# Editing a nanobody against a bacterial DUF1292 protein

The starting design is a nanobody that meets its target, a bacterial DUF1292 domain-containing protein, mainly through its CDR2 and CDR3 loops.

Target: MPYRFEREARTPYSEVFIIEDEEGNEVGRVDIHFTPSVTYATLCVQDGMDEEAVQDLISQIDERLVMTTDPYREDFVVTVWKGREAGVYSDEDEETEEELDFEDTDNGHRR

Starting nanobody: QVQLVESGGGLVQAGGSLRLSCAASESLSSLIAVGWFRQAPGPEREFVATIFLRSGKEYYRNSVKGRFTISRDNAKNTVYLQMNNMKPEDTAVYYCAAETLDGSSETVGYNYWGQGTQVTVSS

Folding the sequences together gives this model.
């Protein structure tokens, strides 16, 4: 199955994608770091994804996200973790709890 | 900008075969992937098959595995969907879609779509 990739962040030398299946269910995320020779990635996937599916996902990440950016990479090294996102913590979320306007009126922060 | 034109749709008896063609306005070597999607009456479009053009790797929806085959002809800039042993539930408008190297979108996926071709399978 072709995965969908939603870009969450991009720098000159890195990208972060949320990974969805064809039904729109989030199945993981990938953090990609481009170096002069080797491209490194950390791939986090749900526990239920079997080895064949992980290998397939890595191949799609390489072909669609890595080789399109750096076709001259010498190797693609992927560290795979299995699990679930426990939460997303940001400074901006705490700021918005105190007021209805998106103005910082105390020490809290918003997005 | 990529233009895609589907052809080969029509009426077929259950158990019959059709071959769809998707002609691309650009060389297939400039594309990441070409795939087929279909929409039956209703709001939801579903994935059918795709080919990744650098690796040659093919992906199929489970319900069409063993019946449908995706292929390409680089000289003609054309991708094909061979549909065998067709069933009434295969009745849909079939769309060709392409994924390109343009990475400006927040969502990486099929960026260009054809207008569709009707496939009808009679029982």
């Amino acid at each position: 199955m072709p995965y969908r990739f939603e870009r969450e962040a991009r720098t000159p030398y890195s990208e972060v994608f949320i990974i969805e299946d064809e039904e729109g269910n989030e199945v993981g995320r990938v953090d990609i770091h481009f170096t002069p020779s080797v491209t490194y990635a950390t791939l986090c996937v749900q526990d239920g994804m079997d080895e064949e599916a992980v290998q397939d996902l890595i191949s799609q990440i390489d072909e669609r996200l890595v080789m399109t950016t750096d076709p001259y990479r010498e190797d693609f090294v992927v560290t795979v973790w299995k699990g679930r996102e426990a939460g997303v913590y940001s400074d901006e979320d705490e700021e918005t709890e105190e007021e209805l306007d998106f103005e910082d009126t105390d020490n809290g922060h918003r997005r | 900008q990529v233009q895609l034109v589907e052809s080969g749709g029509g009426l077929v008896q259950a158990g019959g075969s059709l071959r769809l063609s998707c002609a691309a306005s650009e060389s297939l070597s400039s594309l990441i992937a070409v795939g087929w999607f279909r929409q039956a009456p209703g709001p939801e479009r579903e994935f059918v098959a795709t080919i990744f053009l650098r690796s040659g790797k093919e992906y199929y929806r489970n319900s069409v595995k063993g019946r449908f085959t995706i292929s390409r002809d680089n000289a003609k800039n054309t991708v094909y969907l061979q549909m065998n042993n067709m069933k009434p539930e295969d009745t849909a408008v079939y769309y060709c879609a392409a994924e390109t190297l343009d990475g400006s979108s927040e969502t990486v996926g099929y960026n260009y779509w054809g207008q569709g071709t009707q496939v009808t399978v009679s029982s």

Numbering is sequential along each chain, without an antibody scheme. All structures and outcomes here are computed predictions, with nothing measured.

CDR2 lies against a target helix bearing D56, Q60, E63 and R64. CDR3 pairs its backbone with the target strand at F5 and R7, while its E99 forms a salt bridge with target R64. I32 of CDR1 rests on target R64 and T68, and framework F47 on target P2.

Edited residues are always the binder's, and their partners the target's. Each design is compared with the incumbent, the best so far, and only edits that win are carried forward.

## R54K, Y59N and E99Y

Is binding lost with R54K, Y59N and E99Y? Yes, predicted binding falls steeply, and no reliable pose emerges. In the incumbent, R54 and Y59 of CDR2 hydrogen-bond to target E63 and D56 respectively. Asparagine shortens the reach at 59, and tyrosine cannot reproduce E99's charge pairing with R64; either could contribute.

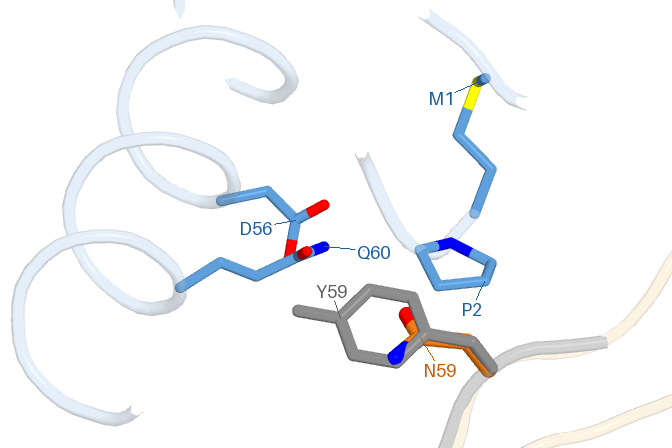
Y59N laid onto the earlier pose near target M1, P2, D56 and Q60, with the old side chain gray, the new one orange and target residues blue. Each close-up shows one of several predicted models, with close polar atoms joined by dashes; the description keeps to bonds found in a majority of the models.

## I32H, T107M and V108Y

Tighter or looser binding after I32H, T107M and V108Y? Much looser, the model predicts, with no dependable placement. T107 only grazes the target strand, but V108 nestles against target F17 and L65, where tyrosine may be too large. Histidine also makes I32's helix contact more polar.

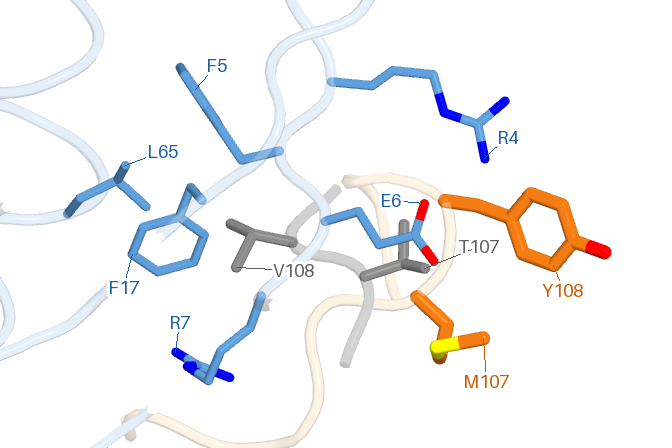
V108Y and T107M laid onto the earlier pose beside target R4 to R7, F17 and L65.

## E99M and G103E

Does the E99M, G103E variant weaken or strengthen the association? It greatly weakens the predicted association, leaving the pose uncertain. Glutamate at 103 might seem suited to nearby target R7 and R10, but methionine removes the charge facing R64. Both designs lacking E99 fare badly, suggesting that its salt bridge matters.

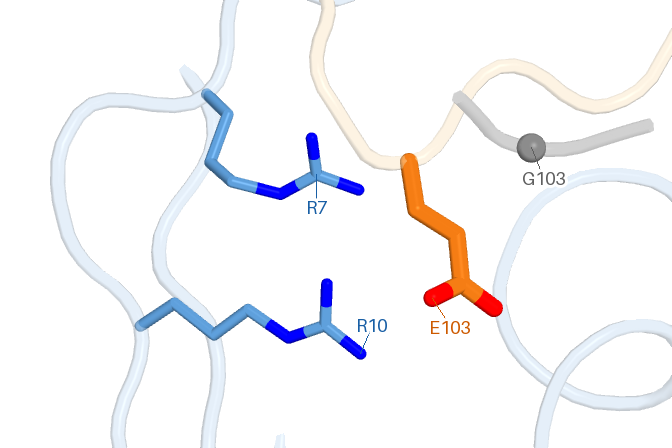
G103E near target R7 and R10.

## G103P and S105A

If we make G103P and S105A, do we lose affinity? No, predicted affinity rises sharply, giving a new incumbent. G103 hardly reached the target, whereas P103 makes backbone hydrogen bonds to R7 and R10. A105 keeps serine's backbone bond to R7. Proline may hold CDR3 in a shape suited to the strand, though the two edits share the credit.

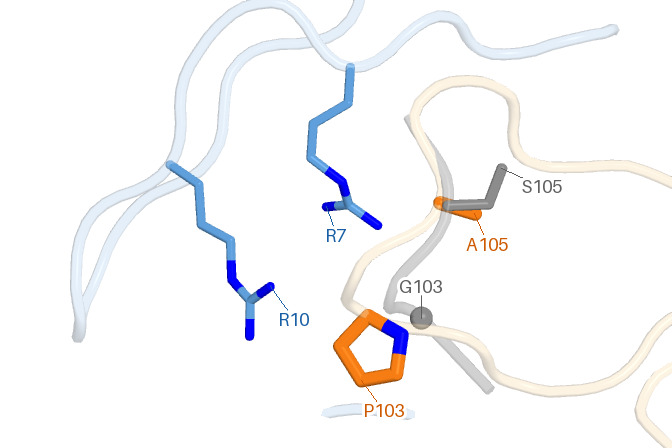
G103P and S105A beside target R7 and R10.

## I32F, F52I and Y59V

Is binding lost with I32F, F52I and Y59V? Yes, modelled binding drops heavily and the pose becomes unreliable. F52 lay across target Q60, E63 and R64, and Y59 against D56 and Q60. Smaller, branched replacements probably cover this helix poorly, while phenylalanine adds bulk beside R64 and T68.

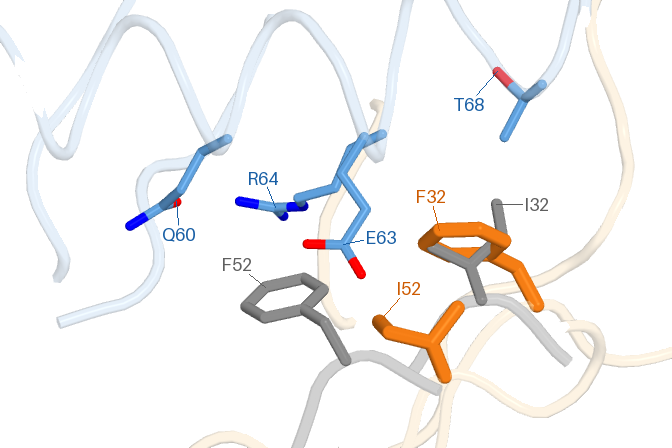
I32F and F52I near target Q60, E63, R64 and T68.

## S104D, E106D and G109D

Tighter or looser binding after S104D, E106D and G109D? Tighter, by prediction, and this becomes the incumbent. Where G109 only brushed target R64, D109 packs against R4 and forms a salt bridge with it. D106 retains the backbone pairing with R7, and D104 has no steady partner. Extra negative charge plausibly suits this arginine-rich strand, even though P103 loses its bond to R7.

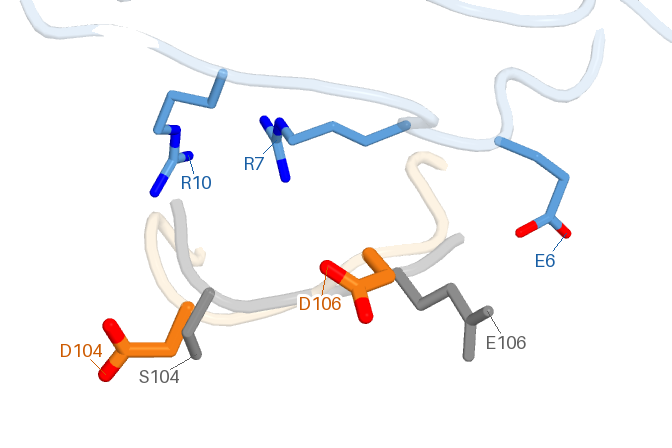
E106D and S104D near target E6, R7 and R10.

## Y59F and V108I

Does the Y59F, V108I variant weaken or strengthen the association? Neither, in the model, so the incumbent stays. F59 still rests on target D56, suggesting that the hydroxyl is dispensable. I108 keeps valine's contacts with F5 and L65 and adds a backbone bond to R64. Elsewhere, binder D106 gains a salt bridge to R7, while S55 loses its backbone bond to E63.

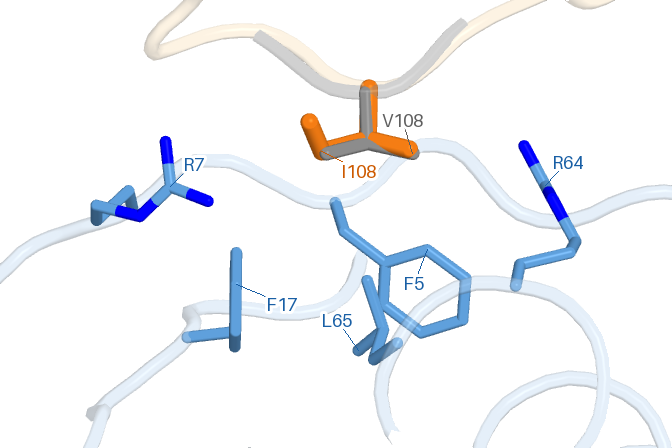
V108I among target F5, R7, F17, R64 and L65.

## R54Y and D109L

If we make R54Y and D109L, do we lose affinity? Yes, predicted affinity falls a long way. R54 now leans on target M67, and tyrosine keeps that contact while adding E63. Leucine still touches R4 but cannot form aspartate's salt bridge, the likelier source of the loss.

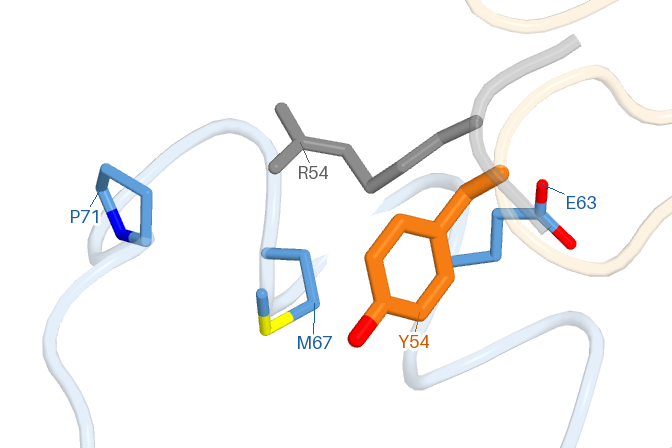
R54Y near target E63, M67 and P71.

## I32D, S55H and V108L

Is binding lost with I32D, S55H and V108L? Yes, computed binding declines severely, with no trustworthy pose. Aspartate puts charge into I32's packing against target T68, histidine replaces the small hydroxyl bonded to E63, and leucine reshapes the contact with F5 and L65. Any of them could be responsible.

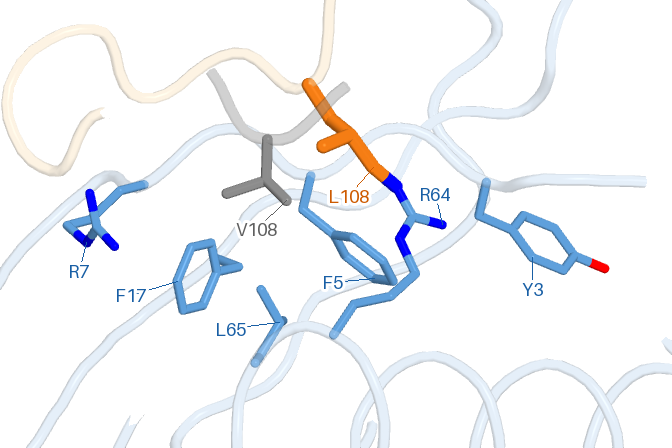
V108L near target F5, F17, R64 and L65.

## Y59F, P103A and D109S

Tighter or looser binding after Y59F, P103A and D109S? Far looser, as modelled. F59 stays on target D56 and was tolerated earlier, which points toward the CDR3 edits. A103 keeps the backbone bond to R10 but lacks proline's rigidity, and S109 gives up the salt bridge, scarcely reaching R4.

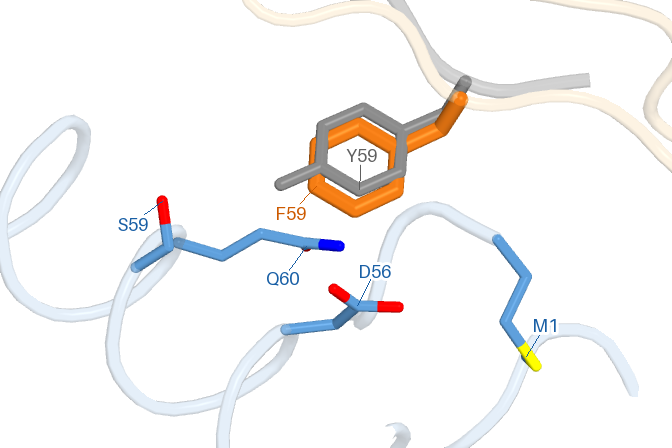
Y59F near target M1, D56, S59 and Q60.

## P103Q and V108M

Does the P103Q, V108M variant weaken or strengthen the association? It weakens the predicted association substantially. Q103 still bonds to target R10, and M108 keeps F5 and L65 while adding a backbone bond to R64, so the contacts do not explain the drop. Both replacements are more flexible, which may matter in this loop.

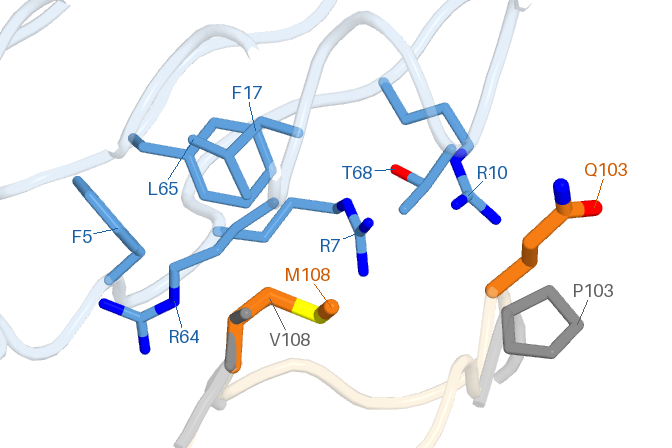
V108M and P103Q near target F5, R7, R10, R64 and L65.

## K57I and T107L

If we make K57I and T107L, do we lose affinity? Yes, a large loss is predicted. Isoleucine gives up K57's hydrogen bond to target S59 and finds no lasting partner. Leucine loses T107's bond to E6 and its packing on R4, though it still touches E6. Both edits remove polar contacts, so their effects are hard to separate.

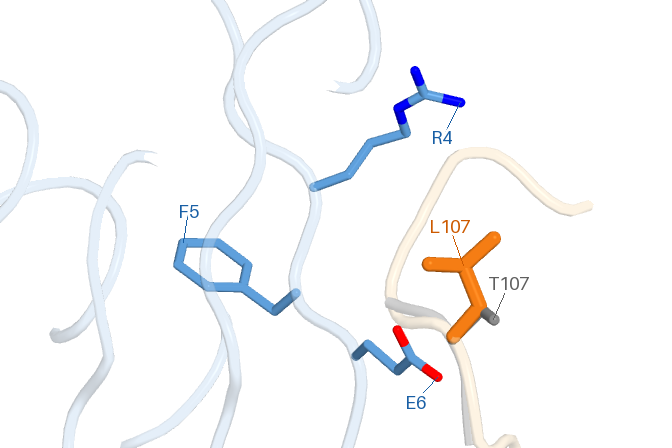
T107L beside target R4, F5 and E6.

## R54L and L101H

Is binding lost with R54L and L101H? No, predicted binding improves, and the design takes over as incumbent. Leucine keeps R54's contact with target M67 and adds packing and a backbone bond to E63. H101 rests on T68 as leucine did. The visible change is at 54, but neither edit is tested alone.

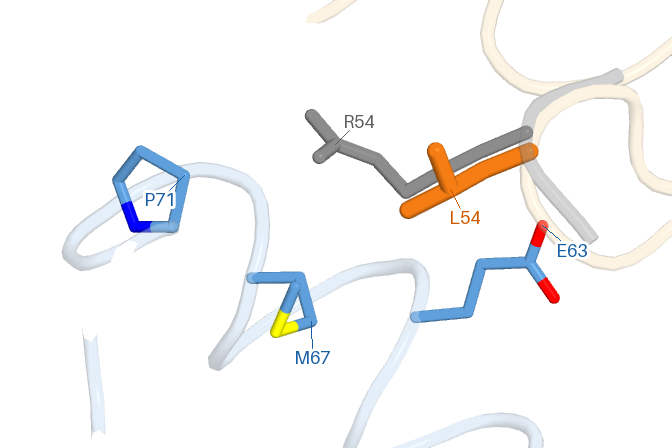
R54L near target E63, M67 and P71.

## H101P and T107V

Tighter or looser binding after H101P and T107V? Looser, according to the prediction. Proline loses histidine's contact with target T68 and may distort CDR3. Valine keeps threonine's packing on R4 but loses E6, including the hydrogen bond. A new salt bridge from binder K57 to D56 does not appear to compensate.

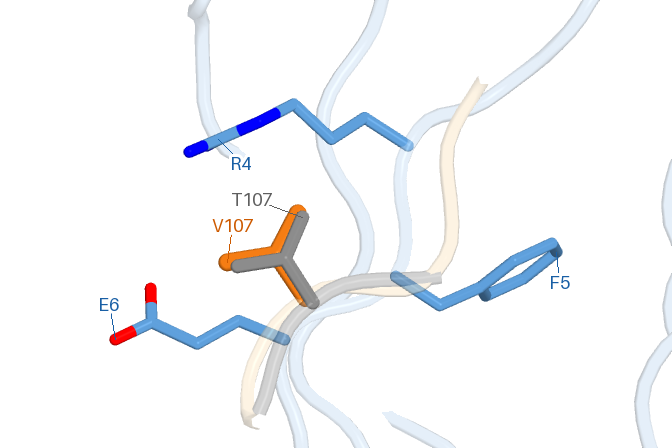
T107V beside target R4, F5 and E6.

## L53F, L54G and T107V

Does the L53F, L54G, T107V variant weaken or strengthen the association? It strengthens the modelled association and becomes the incumbent. The contacts offer no explanation: F53 has no steady partner, G54 sheds leucine's hold on target E63 and M67, and V107 again touches only R4. Glycine may ease the CDR2 turn. Since T107V appears here too, H101P is the likelier cause of the preceding loss.

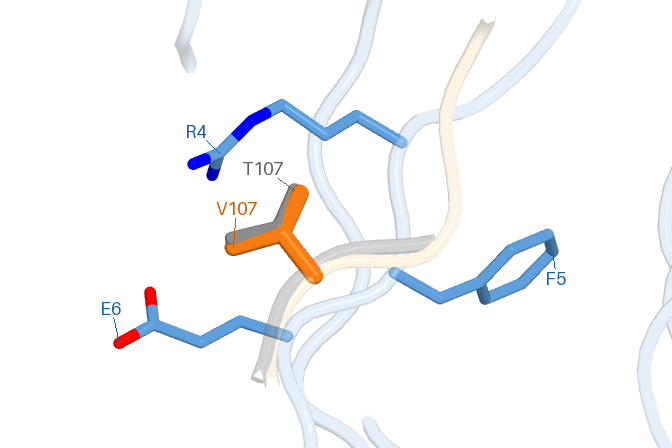
T107V next to target R4, F5 and E6.

## F52Y, S55D and Y110R

If we make F52Y, S55D and Y110R, do we lose affinity? Yes, computed affinity drops sharply. D55 replaces serine's hydrogen bonds to target E63 with a like charge. R110 leaves tyrosine's contact with P2 and pairs with E22, but sits close to the positive R4. Y52 bonds to R64 yet leaves Q60 and E63. The two repulsions probably outweigh the new bonds.

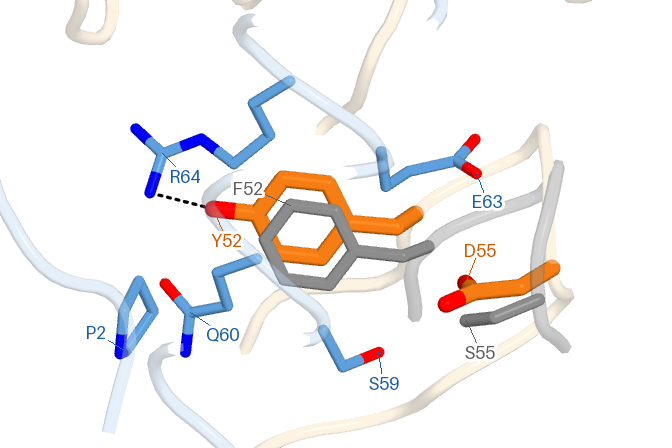
F52Y and S55D near target P2, Q60, E63 and R64.

## F52L, D106G and D109H

Is binding lost with F52L, D106G and D109H? Yes, predicted binding declines. Leucine keeps target E63 and R64 but misses Q60, which phenylalanine reached. G106 preserves the backbone pairing with R7. H109 packs on R4, as D109 does in this incumbent, and adds a bond to E22. Reduced helix coverage and two fewer acids near the strand's arginines may both contribute.

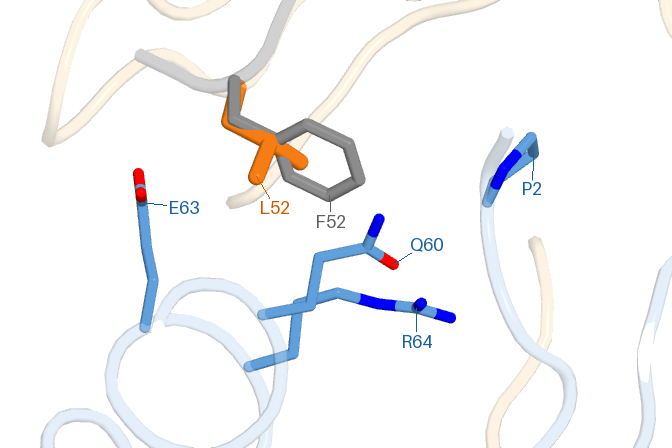
F52L near target P2, Q60, E63 and R64.

## I32Y and K57Q

Tighter or looser binding after I32Y and K57Q? Much looser, in the prediction. Y32 still rests on target T68, but binder F52 loses Q60, perhaps displaced by the added bulk. Glutamine loses lysine's bond to S59, along with a positive charge near an acidic helix face.

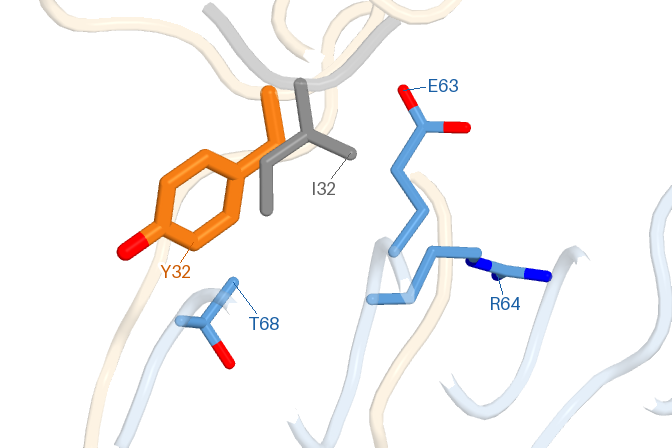
I32Y near target E63, R64 and T68.

## K57F and Y59R

Does the K57F, Y59R variant weaken or strengthen the association? It weakens the predicted association. R59 keeps tyrosine's packing on target D56, forms salt bridges with D56 and E63, and takes over the bond to target S59. F57 merely grazes E63. Arginine may replace some of lysine's role, but apparently too little to offset losing K57 and the ring at 59.

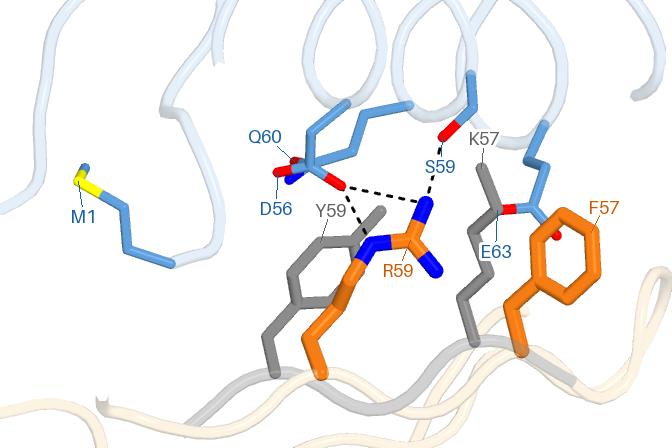
Y59R and K57F near target D56, S59, Q60 and E63.

## What this target wants

The best design is the L53F, L54G, T107V variant, predicted to bind far better than the start and with a confident interface. Its edits from the start are L53F, R54G, L101H, G103P, S104D, S105A, E106D, T107V and G109D.

Final nanobody: QVQLVESGGGLVQAGGSLRLSCAASESLSSLIAVGWFRQAPGPEREFVATIFFGSGKEYYRNSVKGRFTISRDNAKNTVYLQMNNMKPEDTAVYYCAAETHDPDADVVDYNYWGQGTQVTVSS

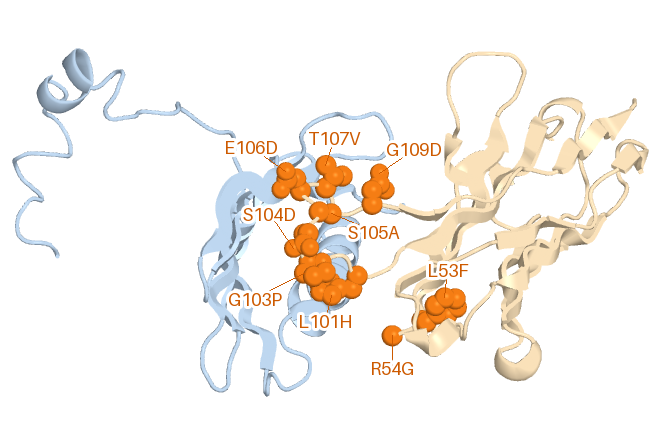
The final complex, with the target pale blue, the binder pale orange and side chains that differ from the start as orange spheres.

Because edits come in groups, the preferences at single positions are inferences. Along the target strand, the predictions favor a CDR3 that pairs its backbone with F5 and R7, with proline at 103 and valine or isoleucine at 108 against F5 and L65. They favor an acidic loop, especially aspartate at 109 beside R4, although that salt bridge is absent from the final model.

Along the helix, they favor binder F52 across Q60 to R64, S55 bonded to E63, K57 by S59, an aromatic ring at 59 on D56, and E99 paired with R64. Binder I32 and H101 cover T68, while F47 and Y110 cover P2.

The predictions disfavor like charges facing target E63 or R4, bulky or polar replacements for binder I32, and proline at 101. They also disfavor giving up binder K57, E99 or P103, even when other contacts appear in exchange.